# Side-chain swaps in a nanobody directed at a SpoVG family protein

The site on this SpoVG family protein poses a mixed chemical problem. It combines a strand bearing charged side chains, a helix with both polar and nonpolar residues, and loops rich in glutamate. A binder has to cover the nonpolar surface while compensating the polar groups that lose contact with water.

Target sequence: MNRQQNAVRPSESPPMEIEVKIYRPSPKGPVLADASVTLNGCFAIRGVQVREGKNGPFISMPSRQVRGEYRDICFPCTREFKQSFDQAVLNAYRMELTQDMEQPPEEQLEQDGPALGGMTM

Starting nanobody sequence: EVQLLESGGGLVQPGGSLRLSCAASGRTSSIFLMAWFRQAPGKERELVSEITNDGKTNYADSVKGRFTISRDNSKNTLYLQMNSLKPEDTAVYYCNAARRRRRSVFSYWGQGTLVTVSS

Backbone model:
């Protein structure tokens, strides 16, 4: 049975901002990094991981065990967003891995610290 | 925050040319990578071309020699010059940018602009 192709249309809604923070990046698996992802500056997902797979790194979402099976607690539910989400996390991992191997990021830049973090008391 | 706004899409005949633009606004100074992706009907979104902040480029094999990516840093604008267009180039084209701030990497997407190549 032949069907017309689904047309792809430009989105009418604002694109989602994806912020990724990488923790403990490693060039070797099975866990290559932990990540937190913040969507639109207002929804945080913790427990995201970059893991080593047979075809390269992949993104593992936080999950819980339900009746003996693991199920993702949250996940990109469209193909378009999954591609955007995974690309954002992988790009962040590769950037942080390079910075850790060459020069670590300067941690004192943009500290949102209390008065103790650099204020005279 | 970075906003990306694509323009330049439209209907063009095979063999024709189009130039896509992506204007970036907001915190653009720390963008280290910009790219064009496309999604044709019934297909996965695919990388078309990318350019780093220092001007290194990469192209999908299917567009090499026909498409040219460039970036005007003074205008914070990404371009894609598309020549010798074919019906298989029909897709929604998306602008993508990656920006770094401290320990965070931010990924931004535009809304897309439709390119239709048909006779």
């Amino acid at each position: 049975m032949n069907r017309q192709q689904n047309a792809v249309r430009p989105s009418e809604s604002p694109p989602m901002e994806i912020e990724v923070k990488i923790y403990r990046p490693s060039p070797k698996g099975p866990v290559l990094a932990d990540a937190s992802v913040t969507l639109n500056g207002c929804f945080a997902i913790r427990g995201v991981q970059v893991r080593e797979g047979k075809n390269g790194p992949f993104i593992s979402m936080p999950s819980r065990q339900v009746r003996g099976e693991y199920r993702d607690i949250c996940f990109p539910c469209t193909r378009e967003f999954k591609q955007s989400f995974d690309q954002a996390v992988l790009n962040a991992y590769r950037m942080e891995l390079t910075q850790d191997m060459e020069q670590p990021p300067e941690e004192q830049l943009e500290q949102d610290g209390p008065a103790l973090g650099g204020m005279t008391m | 925050e970075v906003q990306l706004l694509e323009s330049g899409g439209g209907l063009v005949q095979p063999g024709g040319s189009l130039r896509l633009s992506c204007a970036a606004s907001g915190r653009t100074s720390s963008i280290f990578l910009m790219a064009w992706f496309r999604q044709a009907p019934g297909k996965e979104r695919e990388l078309v071309s990318e350019i780093t902040n220092d001007g290194k480029t990469n192209y999908a094999d299917s567009v090499k020699g026909r498409f040219t990516i460039s970036r005007d840093n003074s205008k914070n604008t990404l371009y894609l010059q598309m020549n010798s267009l074919k019906p298989e180039d029909t897709a929604v084209y998306y602008c993508n940018a990656a920006r770094r701030r401290r320990r965070s990497v931010f990924s931004y997407w535009g809304q897309g602009t439709l390119v239709t190549v048909s006779s």

All structures and effects on binding described here are computed, not measured. Residues are numbered sequentially along each chain, not by an antibody convention. Each mutant is made from and compared with the reference, meaning the best design so far.

## CDR3 along the target strand

In the starting model, the nanobody's third complementarity-determining region (CDR3) lies along the target strand, with backbone hydrogen bonds from binder Val105 and Ser107 to target Val20 and Ile18, respectively.

Applied to this binder, S104W+S107A+Y108F is predicted to be strongly detrimental to binding. In the reference, binder Ser104 hydrogen-bonds to target Glu19, while binder Ser107 and Tyr108 rest against target Ala88 and Glu17. The mutant cannot be placed reliably on the target. It loses three hydroxyls and gains a bulky indole beside the paired backbones, any of which could contribute.

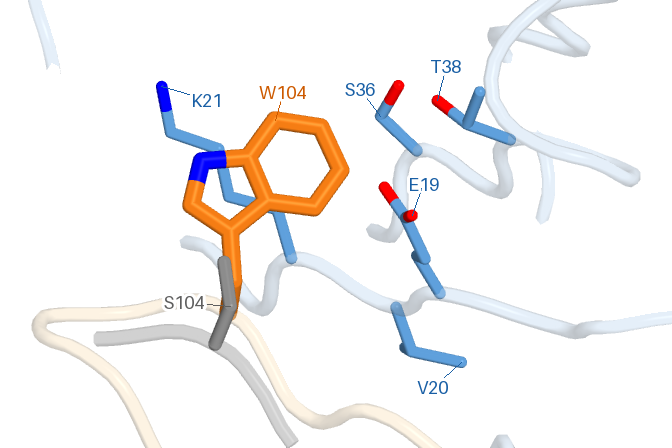
S104W near target Glu19, Val20 and Lys21, with the old side chain gray, the new one orange and target residues blue. Throughout, dashed lines are the polar contacts of just the one model drawn; the text follows the consensus of the predictions, so the two can differ.

The prediction for L33F+S104D+Y108W is a major setback. Binder Leu33 only grazes target Asn91 in the reference, whereas the other two positions meet the strand. No dependable binding geometry emerges, but an aspartate at binder position 104 would plausibly repel target Glu19, the serine's former partner.

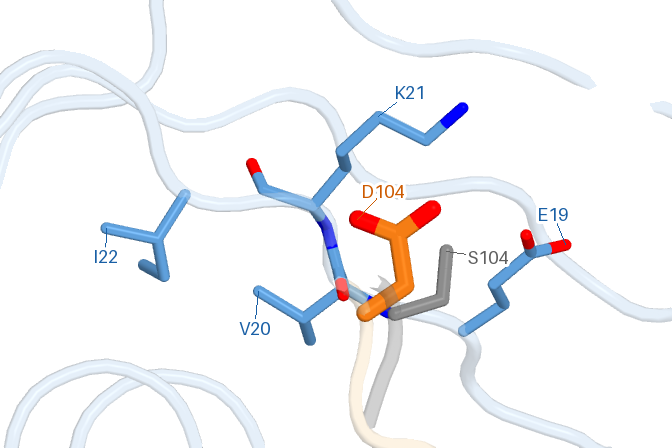
S104D, overlaid on the reference pose, near target Glu19, Val20 and Lys21.

When it comes to R100N+S104G, modelled binding gets much worse. Binder Arg100 forms a salt bridge with target Glu96, hydrogen-bonds to target Gln99 and lies against target Met95. The mutant's position is uncertain. Asparagine lacks arginine's reach and charge, and glycine may loosen CDR3 as well as forfeiting the bond to target Glu19.

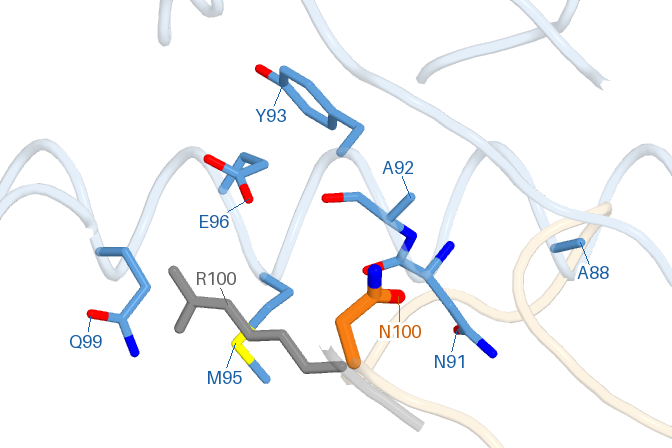
R100N, overlaid on the reference pose, near target Met95, Glu96 and Gln99.

## CDR2 at the helix and CDR3 at the strand

Applied to the starting design, T52W+F106L is predicted to benefit binding. Binder Thr52 has no persistent partner, but tryptophan reaches target Arg94, whose long, cationic side chain suits an aromatic face. Binder Leu106 keeps the phenylalanine's contacts with target Glu17 and Glu19. Elsewhere, binder Leu33 settles against target Asn91, and binder Tyr108 leaves target Glu17. The new indole contact is a plausible explanation, although neither swap is tested alone. Both enter the reference.

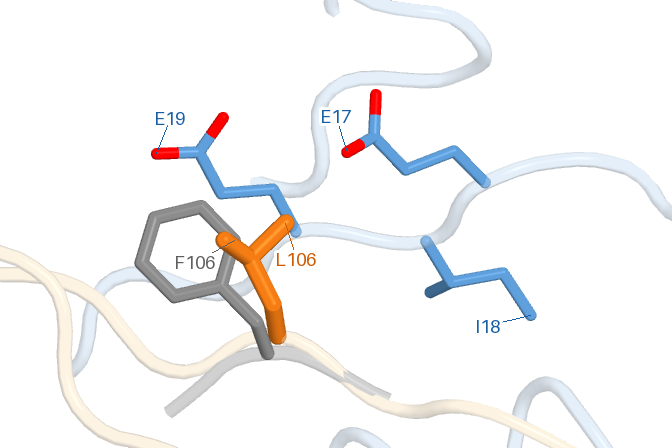
F106L beside target Glu17, Ile18 and Glu19.

For E50Q+S104N, the computed result is a large setback. Binder Glu50 forms a salt bridge with target Arg94 that neutral glutamine cannot reproduce. Asparagine can donate a hydrogen bond, but perhaps not with the geometry that binder Ser104 offers target Glu19. The mutant has no well-defined pose in which to check either idea.

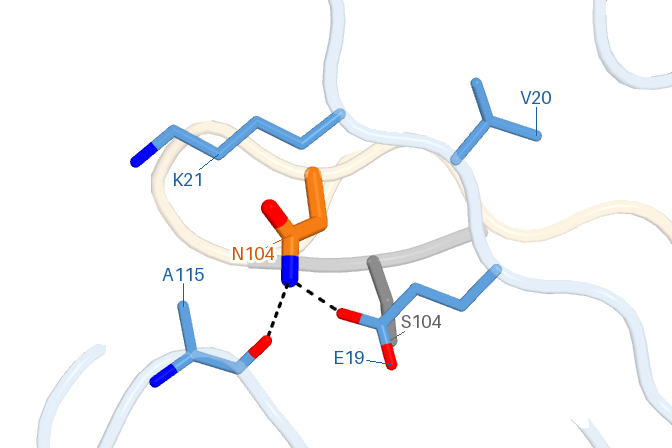
S104N beside target Glu19, Val20 and Lys21.

With R103N+L106F+S107N, predicted binding gets better. Binder Asn107 stays against target Ala88 and gains a hydrogen bond to target Asn91, though the serine's backbone bond to target Ile18 is not seen. Its longer amide side chain appears suited to reaching the helix. Binder position 103 remains marginal, and the restored Phe106 still covers target Glu17 and Glu19. In the framework, binder Glu44 gains a salt bridge to target Arg79, while binder Arg45 loses its hydrogen bond to target Ser84. All three swaps are carried forward, with their separate contributions unresolved.

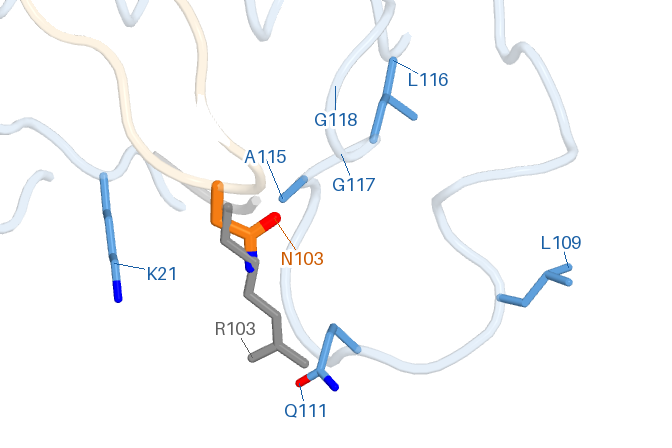
R103N near target Lys21, Leu109 and Gln111.

In this new reference, S30T+E50G+S104R is expected to be highly detrimental to binding. Binder Ser30 has no regular contact to lose, but E50G removes the charge that pairs with target Arg94. Binder Ser104 now lies against both Glu19 and Lys21 of the target, so an arginine there may meet crowding and repulsion as well as attraction. The mutant complex is too uncertain to confirm this.

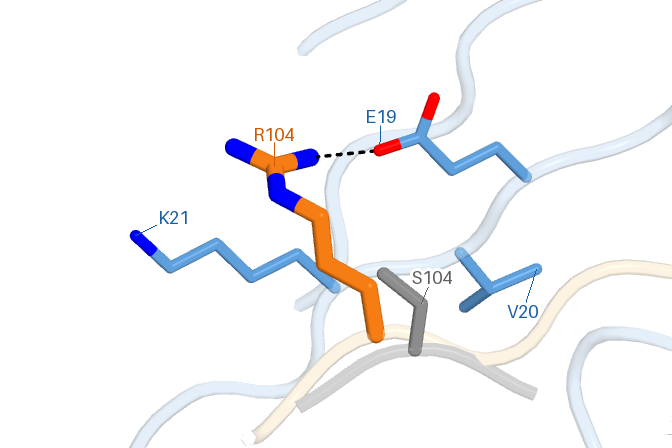
S104R beside target Glu19, Val20 and Lys21.

W52I+F106K amounts to a severe predicted setback. Binder Trp52 covers target Arg94 and Met95, whereas isoleucine makes no lasting contact. Binder Lys106 keeps the strand contacts and adds a salt bridge to target Glu17. The nanobody shifts, pairing its Arg45 with target Glu80 but losing the hydrogen bond from its Trp109 to target Ser84. The added salt bridges apparently fail to offset what is lost.

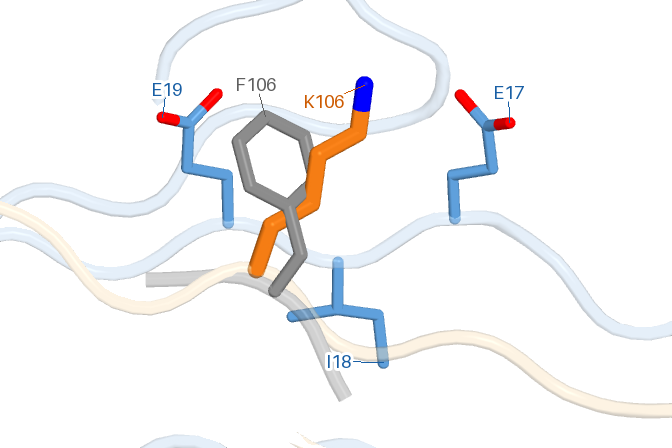
F106K beside target Glu17, Ile18 and Glu19.

As for W52Y+N103G, computed binding gets far worse, and the nanobody finds no settled position. Tyrosine is aromatic but may cover target Arg94 and Met95 less fully than tryptophan does. Binder Asn103 only brushes target Val20 and Lys21, so any cost of glycine could come from added loop flexibility.

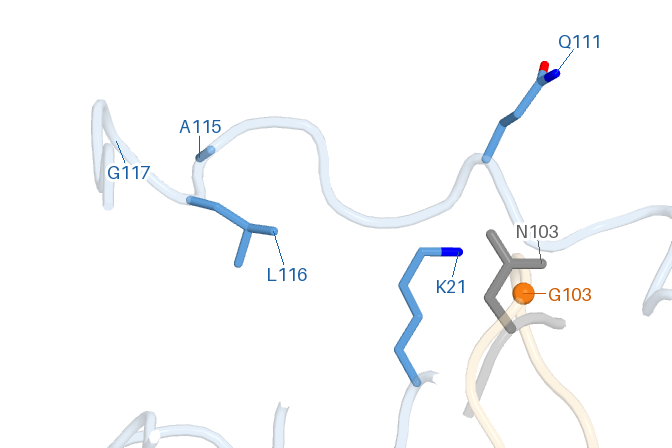
N103G near target Lys21, Gln111 and Leu116.

## CDR1 and CDR3 across the helix and strand

Applied to the reference, L33E+N107Y is predicted to harm binding greatly. Both binder positions meet target Asn91, Leu33 through close contact and Asn107 through a hydrogen bond. The mutant's contacts cannot be assigned. Glutamate could bring an unpaired charge into the interface, and tyrosine may be too large for the space beside target Ala88.

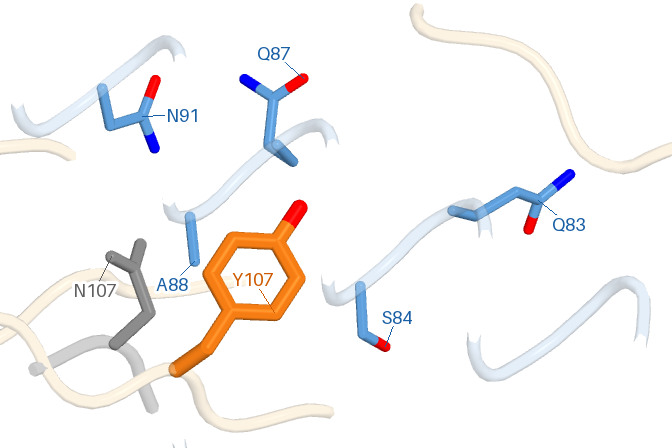
N107Y near target Gln87, Ala88 and Asn91.

The prediction for N103S+S104V+F106R is an essentially neutral change. Binder Ser103 makes only glancing contacts, as the asparagine does. Binder Val104 still touches target Glu19 but gives up the hydrogen bond and the contact with target Lys21, while binder Arg106 adds salt bridges to target Glu17 and Glu19. The pose moves, and binder Trp109 loses its bond to target Ser84. The serine hydroxyl is thus dispensable in this setting, perhaps because valine favors an extended backbone or because the arginine compensates. The swaps are not retained.

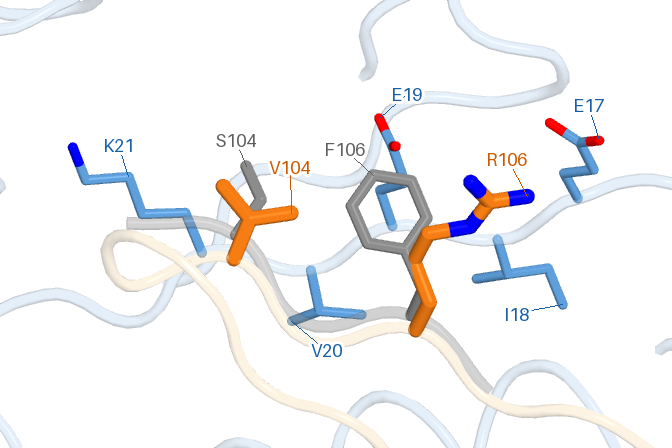
F106R and S104V along the target segment from Glu17 to Lys21.

With A98N+R100Y, modelled binding gets much worse. Binder Asn98 makes fuller contact with target Asn91 than alanine does. Binder Tyr100 lies against target Met95, Glu96 and Pro105, but offers Glu96 a hydrogen bond in place of a salt bridge. As the nanobody repositions, its framework gains contacts with target Glu80 and Gln83, its Phe106 leaves target Glu17, and its Asn107 loses the bond to target Asn91. The extra packing seems to come at the expense of more useful interactions.

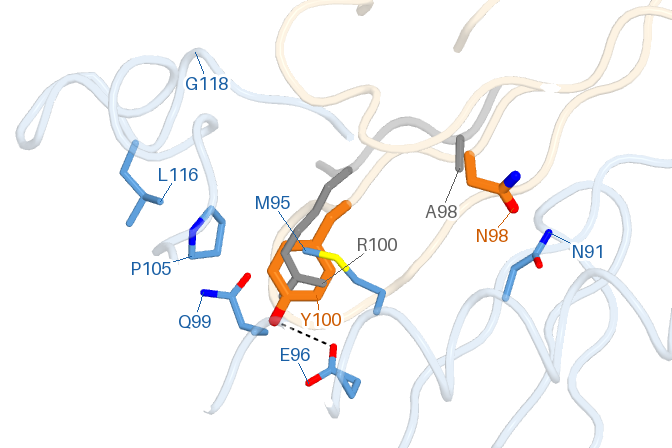
R100Y and A98N near target Asn91, Met95 and Glu96.

Introducing S30Q+L33E is expected to be very detrimental to binding. Binder Ser30 has no consistent partner, binder Leu33 rests on target Asn91, and the mutant yields no trustworthy complex. Since both mutants carrying L33E fare badly, a carboxylate probably suits this position poorly.

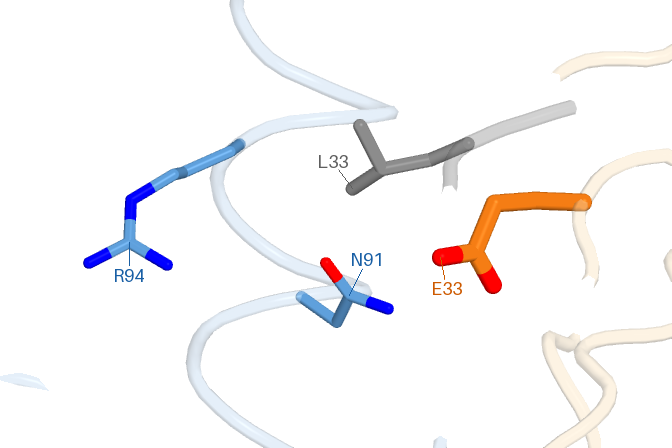
L33E near target Asn91 and Arg94.

## The helix, the acidic loop and the neighboring strand

For D54R+A98V+F106L, the computed result is an improvement. Binder Asp54 has no stable contact, whereas arginine hydrogen-bonds to the backbone of target Met101, and its positive charge should suit that acidic loop. Binder Val98 only skims target Asn91, as alanine does, and Leu106 preserves the strand contacts. The pose adjusts, bringing binder Arg27, Phe32 and Arg45 to target Glu110, Pro104 and Gln83, respectively, and separating binder Leu33 and Glu44 from target Asn91 and Arg79. The gain cannot be assigned to one swap, and all three join the reference.

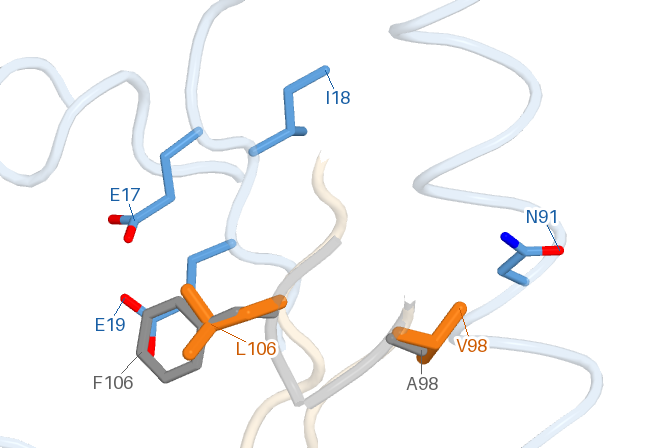
F106L and A98V near target Glu17, Glu19 and Asn91, with the previous binder overlaid on the new pose.

When it comes to L33F+V105L, predicted binding gets better. Both binder positions keep their partners: residue 33 lies against target Met95, and residue 105 contacts target Ala92 and Met95 while its backbone bonds to target Val20. The larger side chains probably fill this nonpolar patch more completely. Binder Trp52 also gains contact with target Met101, although hydrogen bonds from binder Glu44, Arg54 and Arg102 disappear. Both swaps are kept, and the result suggests that L33F's earlier poor showing reflects its accompanying swaps or a different setting.

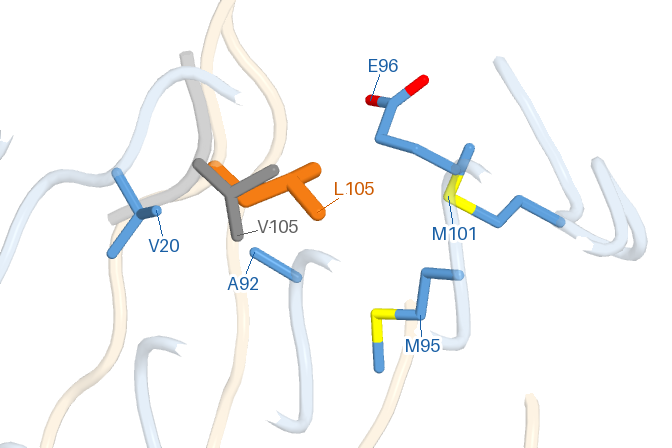
V105L near target Val20, Ala92 and Met95.

Applied to this reference, R99W+S104G+Y108W is predicted to be strongly detrimental to binding. The swaps replace binder Arg99, which forms a salt bridge with target Glu110, and binder Ser104 and Tyr108, which hydrogen-bond to target Glu19 and Glu17. No reliable arrangement remains, possibly because three target carboxylates lose well-placed partners at once.

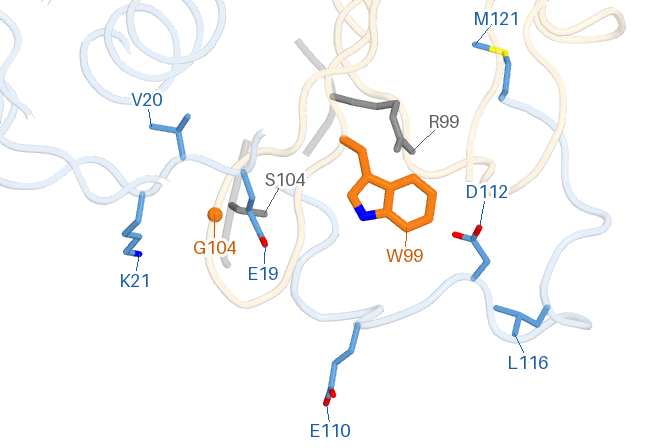
S104G and R99W near target Glu19, Lys21 and Glu110.

V98Y+R100W+S104Q amounts to a large computed setback. Binder Val98 now contacts target Met95, and binder Arg100 pairs with target Glu96 while lying along target Gln103 and Leu109. The mutant's placement is unresolved. Two large rings may crowd the helix, tryptophan cannot keep the salt bridge, and glutamine may be too long to reproduce the serine's bond to target Glu19.

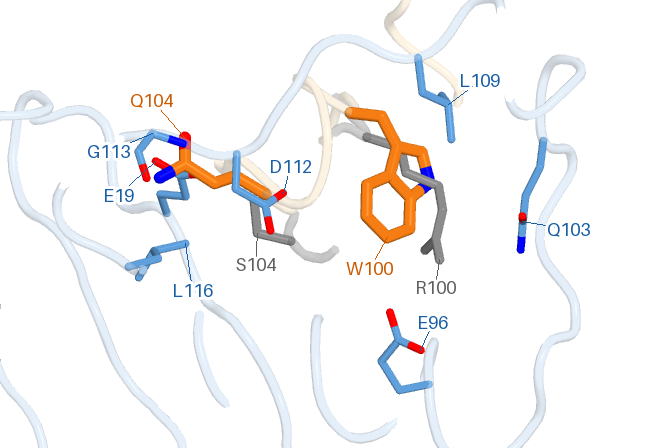
R100W and S104Q, overlaid on the reference pose, near target Glu19, Glu96 and Leu109.

With S104P+Y108H, modelled binding gets far worse, and no credible pose is found. Proline cannot donate the hydrogen bond that binder Ser104 gives target Glu19, and its ring may distort the adjacent backbone pairing. Histidine is shorter than binder Tyr108 and may fall short of target Glu17.

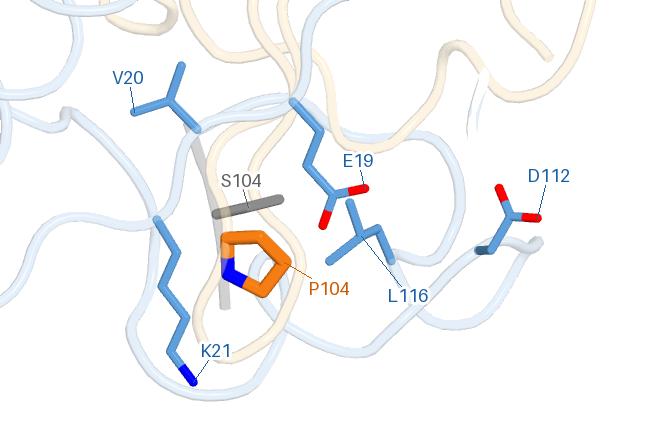
S104P beside target Glu19, Val20 and Lys21.

## The interface as a whole

The best design carries L33F+T52W+D54R+A98V+R103N+V105L+F106L+S107N. It is predicted to bind far better than the starting nanobody, and its interface is modelled with confidence.

Final nanobody sequence: EVQLLESGGGLVQPGGSLRLSCAASGRTSSIFFMAWFRQAPGKERELVSEIWNRGKTNYADSVKGRFTISRDNSKNTLYLQMNSLKPEDTAVYYCNAVRRRRNSLLNYWGQGTLVTVSS

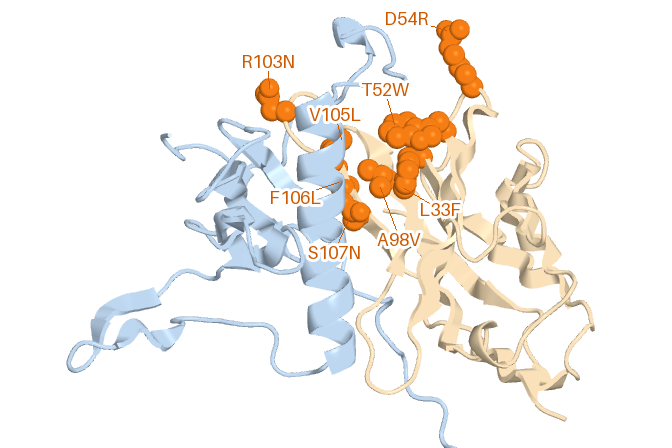
The final complex, with the target pale blue, the binder pale orange and side chains that differ from the start shown as orange spheres.

Because the swaps come in groups, preferences at single positions are inferences. Along the strand, the predictions favor backbone pairing from binder positions 105 and 107 to target Val20 and Ile18, supported by binder Ser104 and Tyr108 as hydrogen-bond partners for target Glu19 and Glu17. Binder position 104 appears to need a compact residue, with valine the only replacement tolerated, and only in one combination. Binder position 106 accepts leucine or phenylalanine, and mutants with a positive charge there bring no net gain.

At the helix, the predictions favor nonpolar coverage of target Met95 by binder Phe32, Phe33, Trp52, Val98 and Leu105, with binder Asn107 bonding to target Asn91 and framework Arg45 and Trp109 holding the region around target Ser84. Complementary charges surround this patch: binder Glu50 faces target Arg94, binder Arg100 faces target Glu96, and binder Arg27, Arg54 and Arg99 meet the acidic loop.

On the binder, the predictions argue against removing the charges at positions 50, 99 and 100, shrinking Trp52, replacing Tyr108, or placing glutamate at 33 or tyrosine at 98 or 107. Most consistently, they disfavor mutants with glycine, proline, aspartate, an amide or a bulky side chain at position 104.